Mutating a nanobody against nucleoid-associated protein A2V71_04020

The target was nucleoid-associated protein A2V71_04020, from Bacteria candidate phyla.

Target sequence: MFDKAKQLYGLQKKARAIQKELKETEVEAKAANGLVSVVFNGEQHIQEVLIDESLLKPENKRDLEKALQQCVAEAISRVQAIASEKMKAIAGDLNIPGM

Starting nanobody, numbered sequentially along the chain: QVQLQESGGGLVQTGGSLRLSCKASGRTSSIKIMAWSRQAPGKQREFVASIELDSGITYYSGSVKGRFTVSRDNAKETVYLQMNDLKPEDSAVYYCAAAENLEVYGSLEGYEYWGRGTQVTVSS

In silico complex, binder last:
């Protein structure tokens, strides 16, 4: 009983440290030859969207939509991979199978 | 079989800028991601920034967010670190690193190749 309580406390402490680390890590993805970019932190919170002014015309609507979709998909994929790898390390460190 | 050579370090005043370069040579076609790390005296080596060479996706630590920009020139096999608004706590030896596997994800684990480092000193 006491051993399991100490393991749970250790897991909670490490989980909080990883959450702080994820919050402070940023991933930037670009599309449309650098004219569109998005920044996400490791908690999957969008931090910034940058669109070059040359794309802010009606004739560029479709290209802008595709570039944003690409940027968001790539950024989310990377931040999810970061979170997964860090949570795997926690599960391994605390010897908790299946986490 | 990959060699990394950093350049561009030096002495700069607080608020100043420096641009570091890292030239890769040798069997570079296998490299997927390059990174910058730093180590101040008495401290552990710290991840700074990295860039995926094919996709251009960049990663930044919270300590340099908004001040440093990593970029690449694949034709020159070179990665750059533009450092703006430098602070005394940025003083360190800066190391270039490279990996053949993208699973390094903004950490220093798994980097296979390392440069000799270049000193950056920020005076108050």
């Amino acid at each position: 009983m006491f051993d399991k309580a100490k393991q749970l406390y250790g897991l909670q402490k490490k989980a909080r440290a990883i959450q702080k680390e994820l919050k402070e890590t940023e991933v930037e993805a670009k599309a449309a030859n650098g004219l569109v970019s998005v920044v996400f932190n490791g908690e999957q919170h969008i931090q910034e969207v940058l669109i070059d002014e040359s794309l802010l015309k009606p004739e560029n609507k479709r290209d802008l939509e595709k570039a944003l979709q690409q940027c968001v998909a790539e950024a989310i994929s990377r931040v999810q991979a970061i979170a997964s790898e860090k949570m795997k390390a926690i599960a391994g460190d605390l010897n908790i199978p299946g986490m | 079989q990959v060699q990394l050579q950093e350049s561009g370090g030096g002495l700069v005043q607080t608020g100043g800028s420096l641009r570091l370069s890292c030239k890769a040579s040798g069997r570079t076609s296998s490299i997927k991601i390059m990174a910058w790390s730093r180590q101040a005296p008495g401290k552990q080596r710290e991840f700074v920034a990295s860039i995926e060479l094919d996709s251009g996706i960049t990663y930044y630590s919270g300590s340099v967010k908004g001040r440093f920009t990593v970029s690449r020139d694949n034709a020159k096999e070179t990665v750059y670190l533009q450092m703006n608004d430098l602070k005394p706590e940025d003083s360190a030896v800066y190391y270039c690193a490279a990996a053949e596997n993208l699973e390094v994800y903004g950490s220093l684990e798994g980097y296979e190749y390392w440069g000799r480092g270049t000193q950056v000193t920020v005076s108050s």

All structures and binding effects described here were computed predictions, not measurements.

In the first step, the S55D/Y59H variant was built from the starting design, and it was predicted to be much the weaker binder. In the nanobody's CDR2, S55 had only grazed target R78, whereas Y59 had rested against target V27, R78 and I82. The variant could not be placed reliably on the target. A smaller, more polar histidine may have suited that largely nonpolar patch poorly, but the two mutations' effects could not be separated.

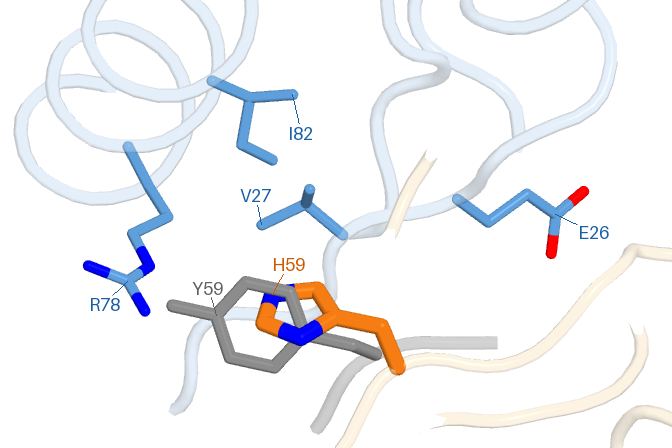
Y59H beside target E26, V27, R78 and I82, with the old side chain gray, the new one orange and target residues blue. Each close-up shows one of several predicted models, with close polar atoms joined by dashes; the description keeps to bonds found in a majority of the models.

S55Y alone, again in the starting design, was predicted to give a far worse binder. The serine's glancing contact with target R78 gave way to a model with no dependable binding position. One possible reading was that this site had little room for a large ring.

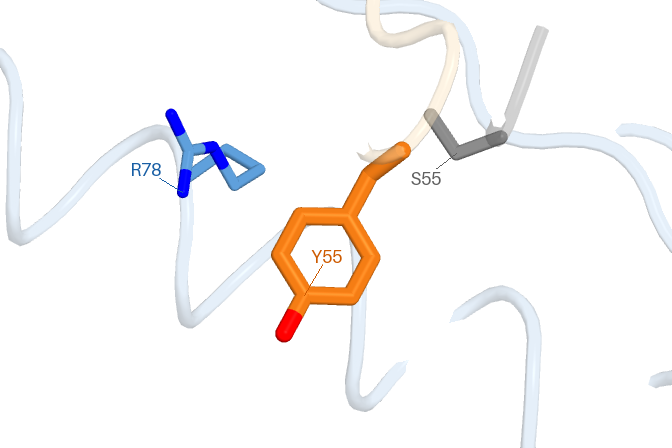
S55Y near target R78.

The modelled effect of T58R was to reduce target engagement relative to the starting design. Binder T58, also in CDR2, had paired its backbone with that of target E28 and made a further hydrogen bond to the same residue. Arginine might have seemed a natural partner for a glutamate, but no convincing complex emerged to show such a pairing.

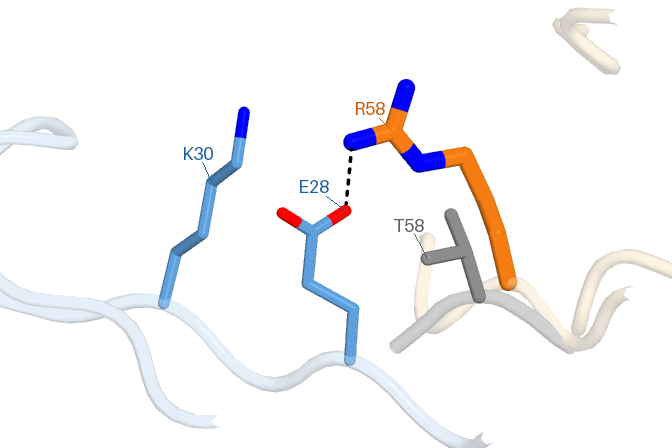
T58R with target E28 and K30.

Engineered into the starting design, Y59R/Y105I greatly loosened predicted binding. Binder Y59 had covered target V27, R78 and I82, while Y105 in CDR3 had lain on the target's helical A81, I82 and E85. The variant's placement was uncertain. Putting a positive charge near target R78 and removing a broad ring from the helix were both plausible costs.

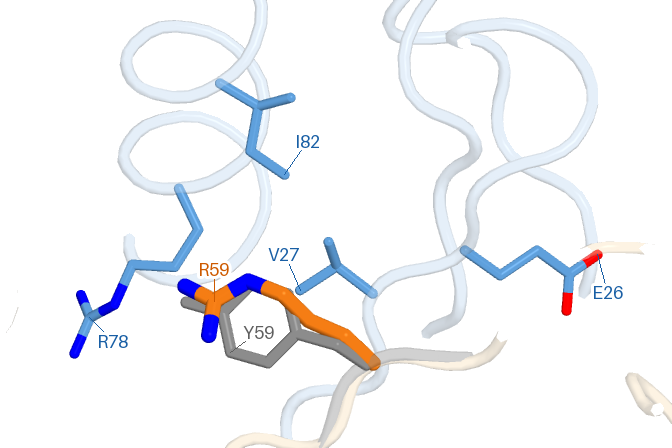
Y59R laid onto the earlier design's pose, with target E26, V27, R78 and I82.

For G56M/S107M, the prediction was better binding than the starting design. Neither original residue had held a steady contact. Now binder M56 in CDR2 brushed target E28, M107 in CDR3 lay against target T25, and neighboring binder L108 gained contact with target E85. The long, flexible methionines probably reached surface that glycine and serine could not, although neither could be credited alone. Both were carried forward in the best design so far.

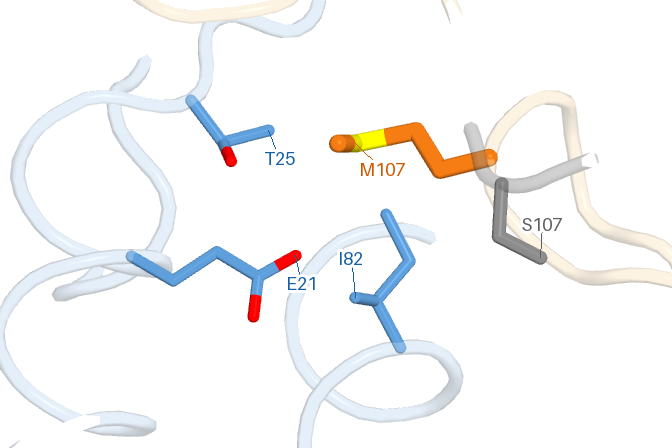
S107M with target E21, T25 and I82.

The Y59S variant was built from this new best design and was computed to bind far more weakly. In place of the tyrosine's fit against target V27, R78 and I82, there was no trustworthy arrangement of the complex. Because this mutation stood alone, it suggested that binder position 59 needed more nonpolar bulk than serine offered.

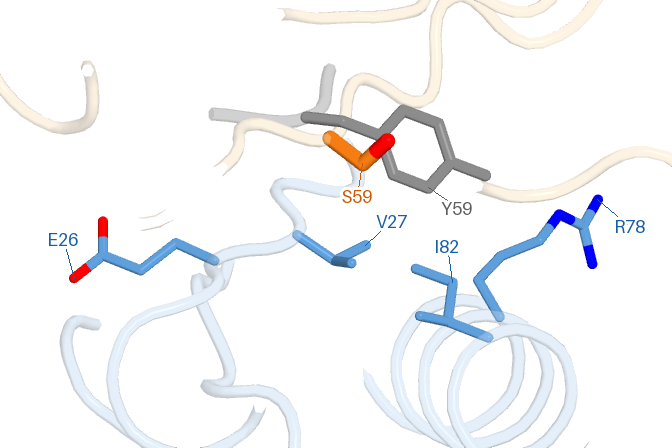
Y59S with target E26, V27, R78 and I82.

Y59D/Y105F was expected to make a much worse binder than the best design so far. Binder Y59 had contacted target V27, R78 and I82, and binder Y105 had contacted target A81 and I82, but their replacements could not be located with confidence. Burying aspartate on a nonpolar patch seemed the likelier problem, though loss of the hydroxyl at position 105 could have contributed.

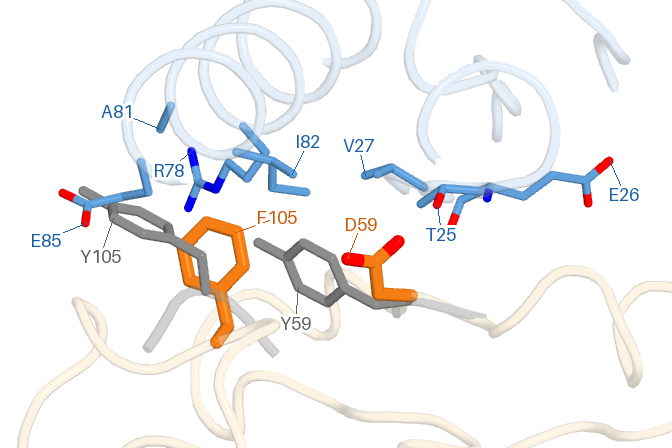
Y59D/Y105F laid onto the earlier design's pose, with target V27, R78, A81, I82 and E85.

With E112D, predicted target engagement was comparable to that of the best design so far. Neither glutamate nor the shorter aspartate at this CDR3 position touched the target consistently, and the charge was unchanged, which probably explained the neutral result. The mutation was not kept.

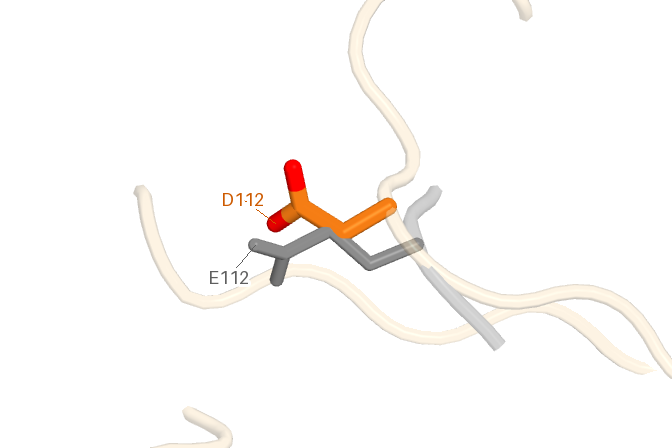
E112D, with no target residue close enough to be drawn.

Introduced into the best design so far, Y59I tightened predicted binding. The tyrosine had touched target V27, R78 and I82, whereas isoleucine retained only I82. Binder E52 gained packing against target R78, as did binder Y105 against target E85. Meanwhile, binder T58 lost its extra hydrogen bond to target E28, and binder M107 and L108 came away from target T25 and E85, respectively. This mixed exchange did not clearly explain the gain, though a compact hydrophobic side chain may have let its neighbors settle better. Y59I was carried forward with the two methionines.

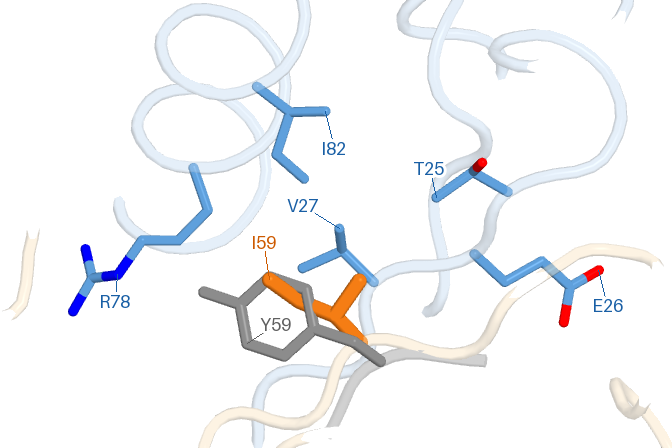
Y59I with target T25, E26, V27, R78 and I82.

For T58R/I59F, the computed verdict was far worse than the best design so far. Binder F59 reached target V27 and R78 as well as I82, much as tyrosine had. Binder R58 kept the backbone hydrogen bond to target E28 but brought its positive charge close to target K30. That repulsion could also have explained the earlier T58R result, and returning to a ring at position 59 may have undone the benefit of isoleucine.

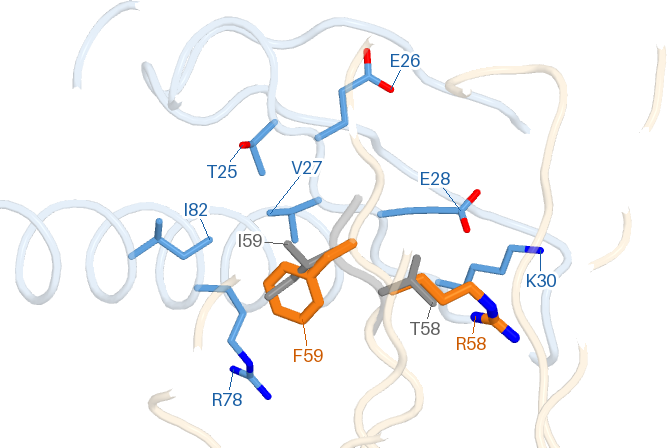
T58R/I59F with target V27, E28, K30, R78 and I82.

The E52W variant was made from the best design so far, and was predicted to be the weaker binder by a wide margin. Binder E52, in CDR2, had both leaned on target R78 and formed a salt bridge with it, and tryptophan kept only the packing. Binder M56, T58 and I59 gained contacts with target K30, E28 and V27, respectively, while binder Y105 left target A81. The added contacts apparently could not make up for the lost charge pair.

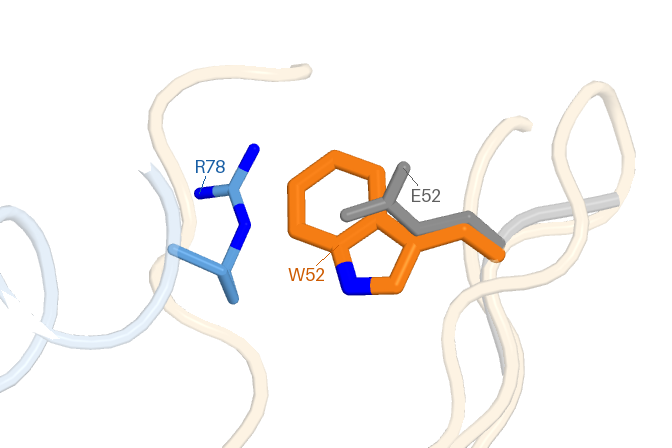
E52W beside target R78.

E52I was modelled as a far worse binder than the best design so far. Isoleucine still touched target R78 but could not form the salt bridge. With two hydrophobic residues of very different size faring alike, the missing negative charge was a likelier cause than crowding.

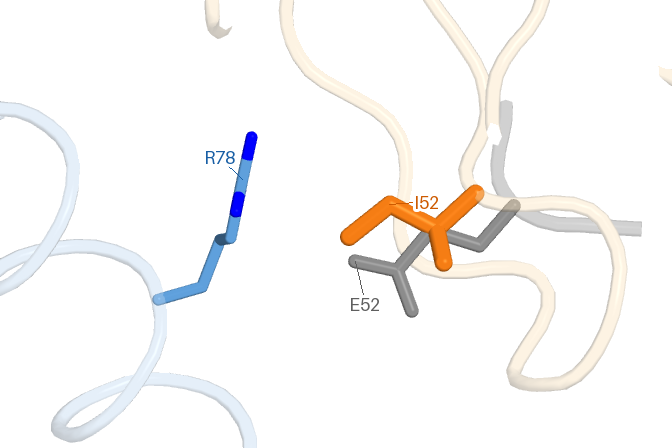
E52I beside target R78.

The predicted effect of E52R was reduced engagement relative to the best design so far. The nanobody adopted a different pose, in which its R52 formed a salt bridge with target E74 in place of the glutamate's contacts with target R78. This alternative pairing may have been why the loss was smaller than with tryptophan or isoleucine, but the glutamate stayed.

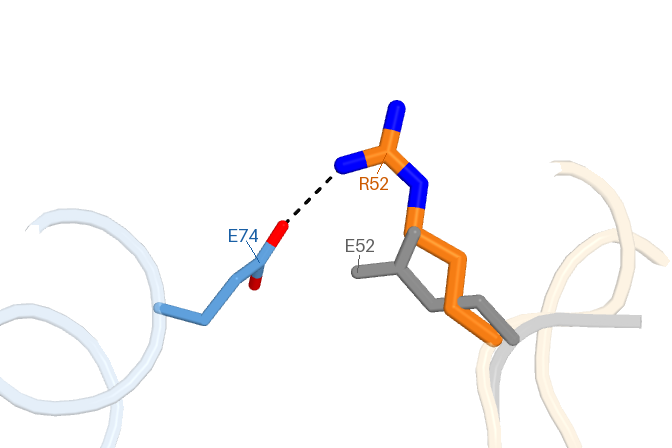
E52R near target E74, with the old binder laid onto the new pose.

Engineered into the best design so far, I57S/Y105F loosened modelled binding. Binder I57, in CDR2, had nestled against target A29, E74 and R78. Serine still touched A29 and made hydrogen bonds to target E74 and the backbone of target K30. Binder F105 retained target A81 but lost I82 and E85. The pose shifted, so that binder E52 lost its packing on target R78 and approached the like-charged target E74, while the salt bridge from binder K65 to target E26 broke. New packing by binder I59 and Y60 on target V27 and E26 evidently did not compensate, and neither mutation could be blamed alone.

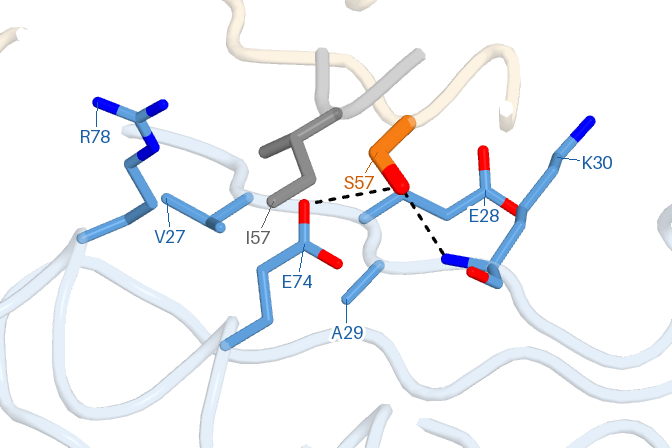
I57S with target A29, K30, E74 and R78.

For T58Y, the prediction was stronger binding than the best design so far. Tyrosine preserved the backbone hydrogen bond to target E28 and added packing against target E28 and K30. Binder M56 gained both packing and a backbone hydrogen bond with target K30, and binder Y105 exchanged target E85 for R78. The uncharged ring probably suited the aliphatic stems of the target's glutamate and lysine, helping to extend the backbone pairing along that strand. T58Y was carried forward.

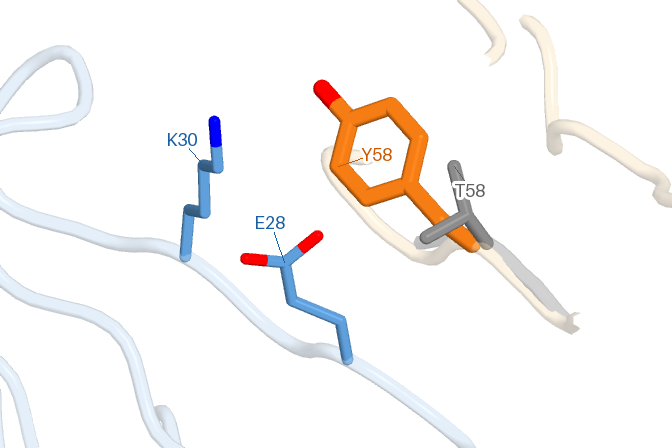
T58Y with target E28 and K30.

The Y58V variant was built from that design and was computed to be the weaker binder. Valine kept the backbone bond to target E28 but lost the packing on target E28 and K30. Binder M56 also lost its hold on K30, and binder Y105 returned from target R78 to E85. This reversal supported the idea that the ring's reach mattered, since valine, although well suited to strands, was too short to supply it.

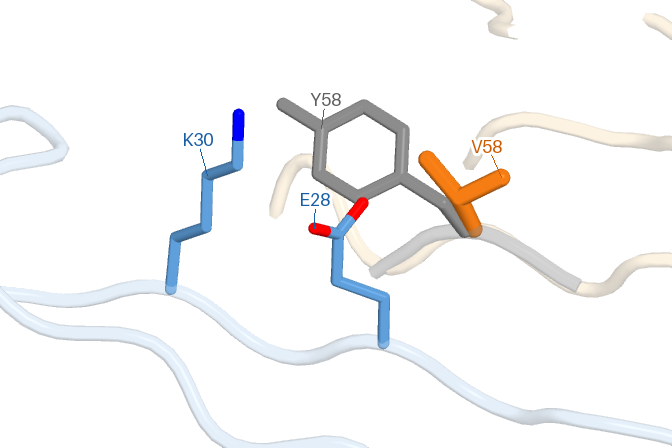
Y58V with target E28 and K30.

E52M/I57F was expected to give a worse binder than the best design so far. Binder M52 offered packing on target R78 in place of the salt bridge, while binder F57 added target V27 to the isoleucine's contacts. Binder M56, I59 and Y105 picked up target N33, V27 and E85, respectively, but binder K65 lost its salt bridge with target E26. Broader packing again seemed a poor trade for charge pairing, although the mutations were not tested separately.

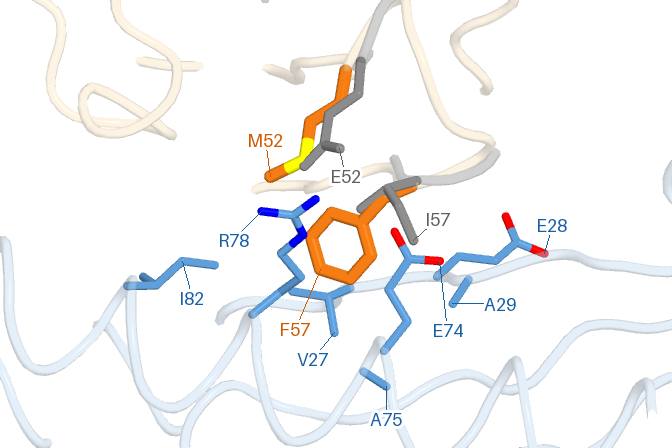
E52M/I57F with target V27, A29, E74 and R78.

With I57L/Y58D, predicted engagement fell sharply relative to the best design so far. Binder L57 kept target E74 and R78 but exchanged A29 for V27. Binder D58 retained the backbone bond to target E28, yet gave up the ring's packing on target E28 and K30 and set a negative charge beside E28. Repulsion and lost packing offered a reasonable explanation, with the leucine's share unresolved.

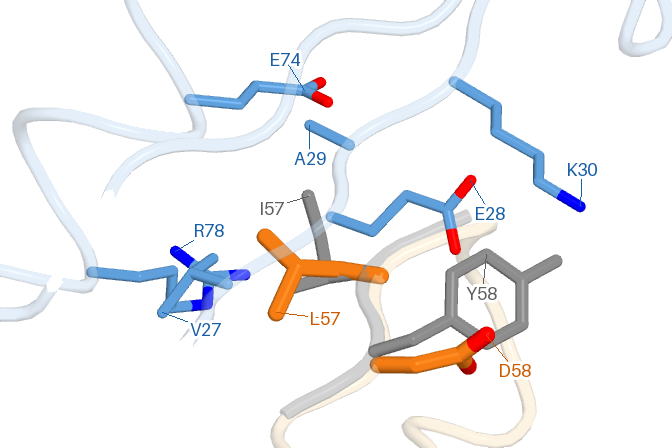
I57L/Y58D with target V27, E28, A29, K30, E74 and R78.

The best design overall carried G56M/T58Y/Y59I/S107M. It was predicted to bind far better than the starting nanobody, and its interface was modelled with confidence.

Final sequence: QVQLQESGGGLVQTGGSLRLSCKASGRTSSIKIMAWSRQAPGKQREFVASIELDSMIYIYSGSVKGRFTVSRDNAKETVYLQMNDLKPEDSAVYYCAAAENLEVYGMLEGYEYWGRGTQVTVSS

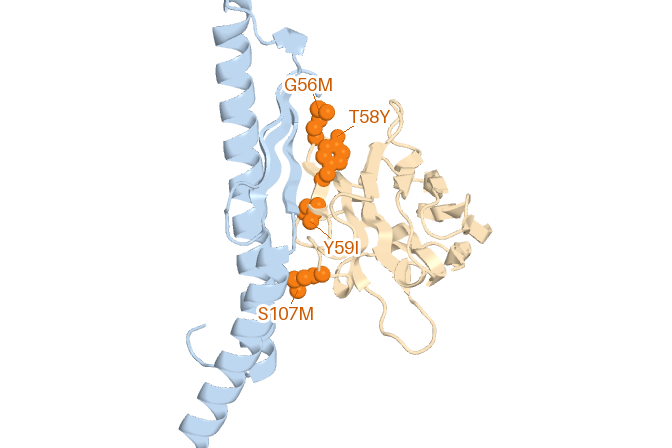
The final complex, with the target pale blue, the binder pale orange and the side chains that differ from the start as orange spheres.

The predictions favored a binder that ran along target residues 24 to 30, with backbone hydrogen bonds from binder M56, Y58, Y60 and G62 to target K30, E28, E26 and E24, respectively. Single mutations gave the clearest side-chain preferences: glutamate at binder position 52 to pair with target R78, an uncharged aromatic tyrosine at 58 to cover target E28 and K30, and hydrophobic isoleucine at 59 against target I82. The favored design also held framework K65 paired with target E26, binder I57 against target A29, E74 and R78, and binder Y105 against target R78, A81 and I82, though none of these was varied alone. The binder's methionines at 56 and 107 helped as a pair and ended against target K30 and E85.

The predictions argued against removing the binder's acid at 52, placing tyrosine at 55, or using a short side chain or arginine at 58 or serine at 59. Aspartate at 58 and charged residues or histidine at 59 also fared poorly, though only in double mutants. Extra contacts did not improve modelled binding when they came at the cost of a salt bridge or brought like charges together.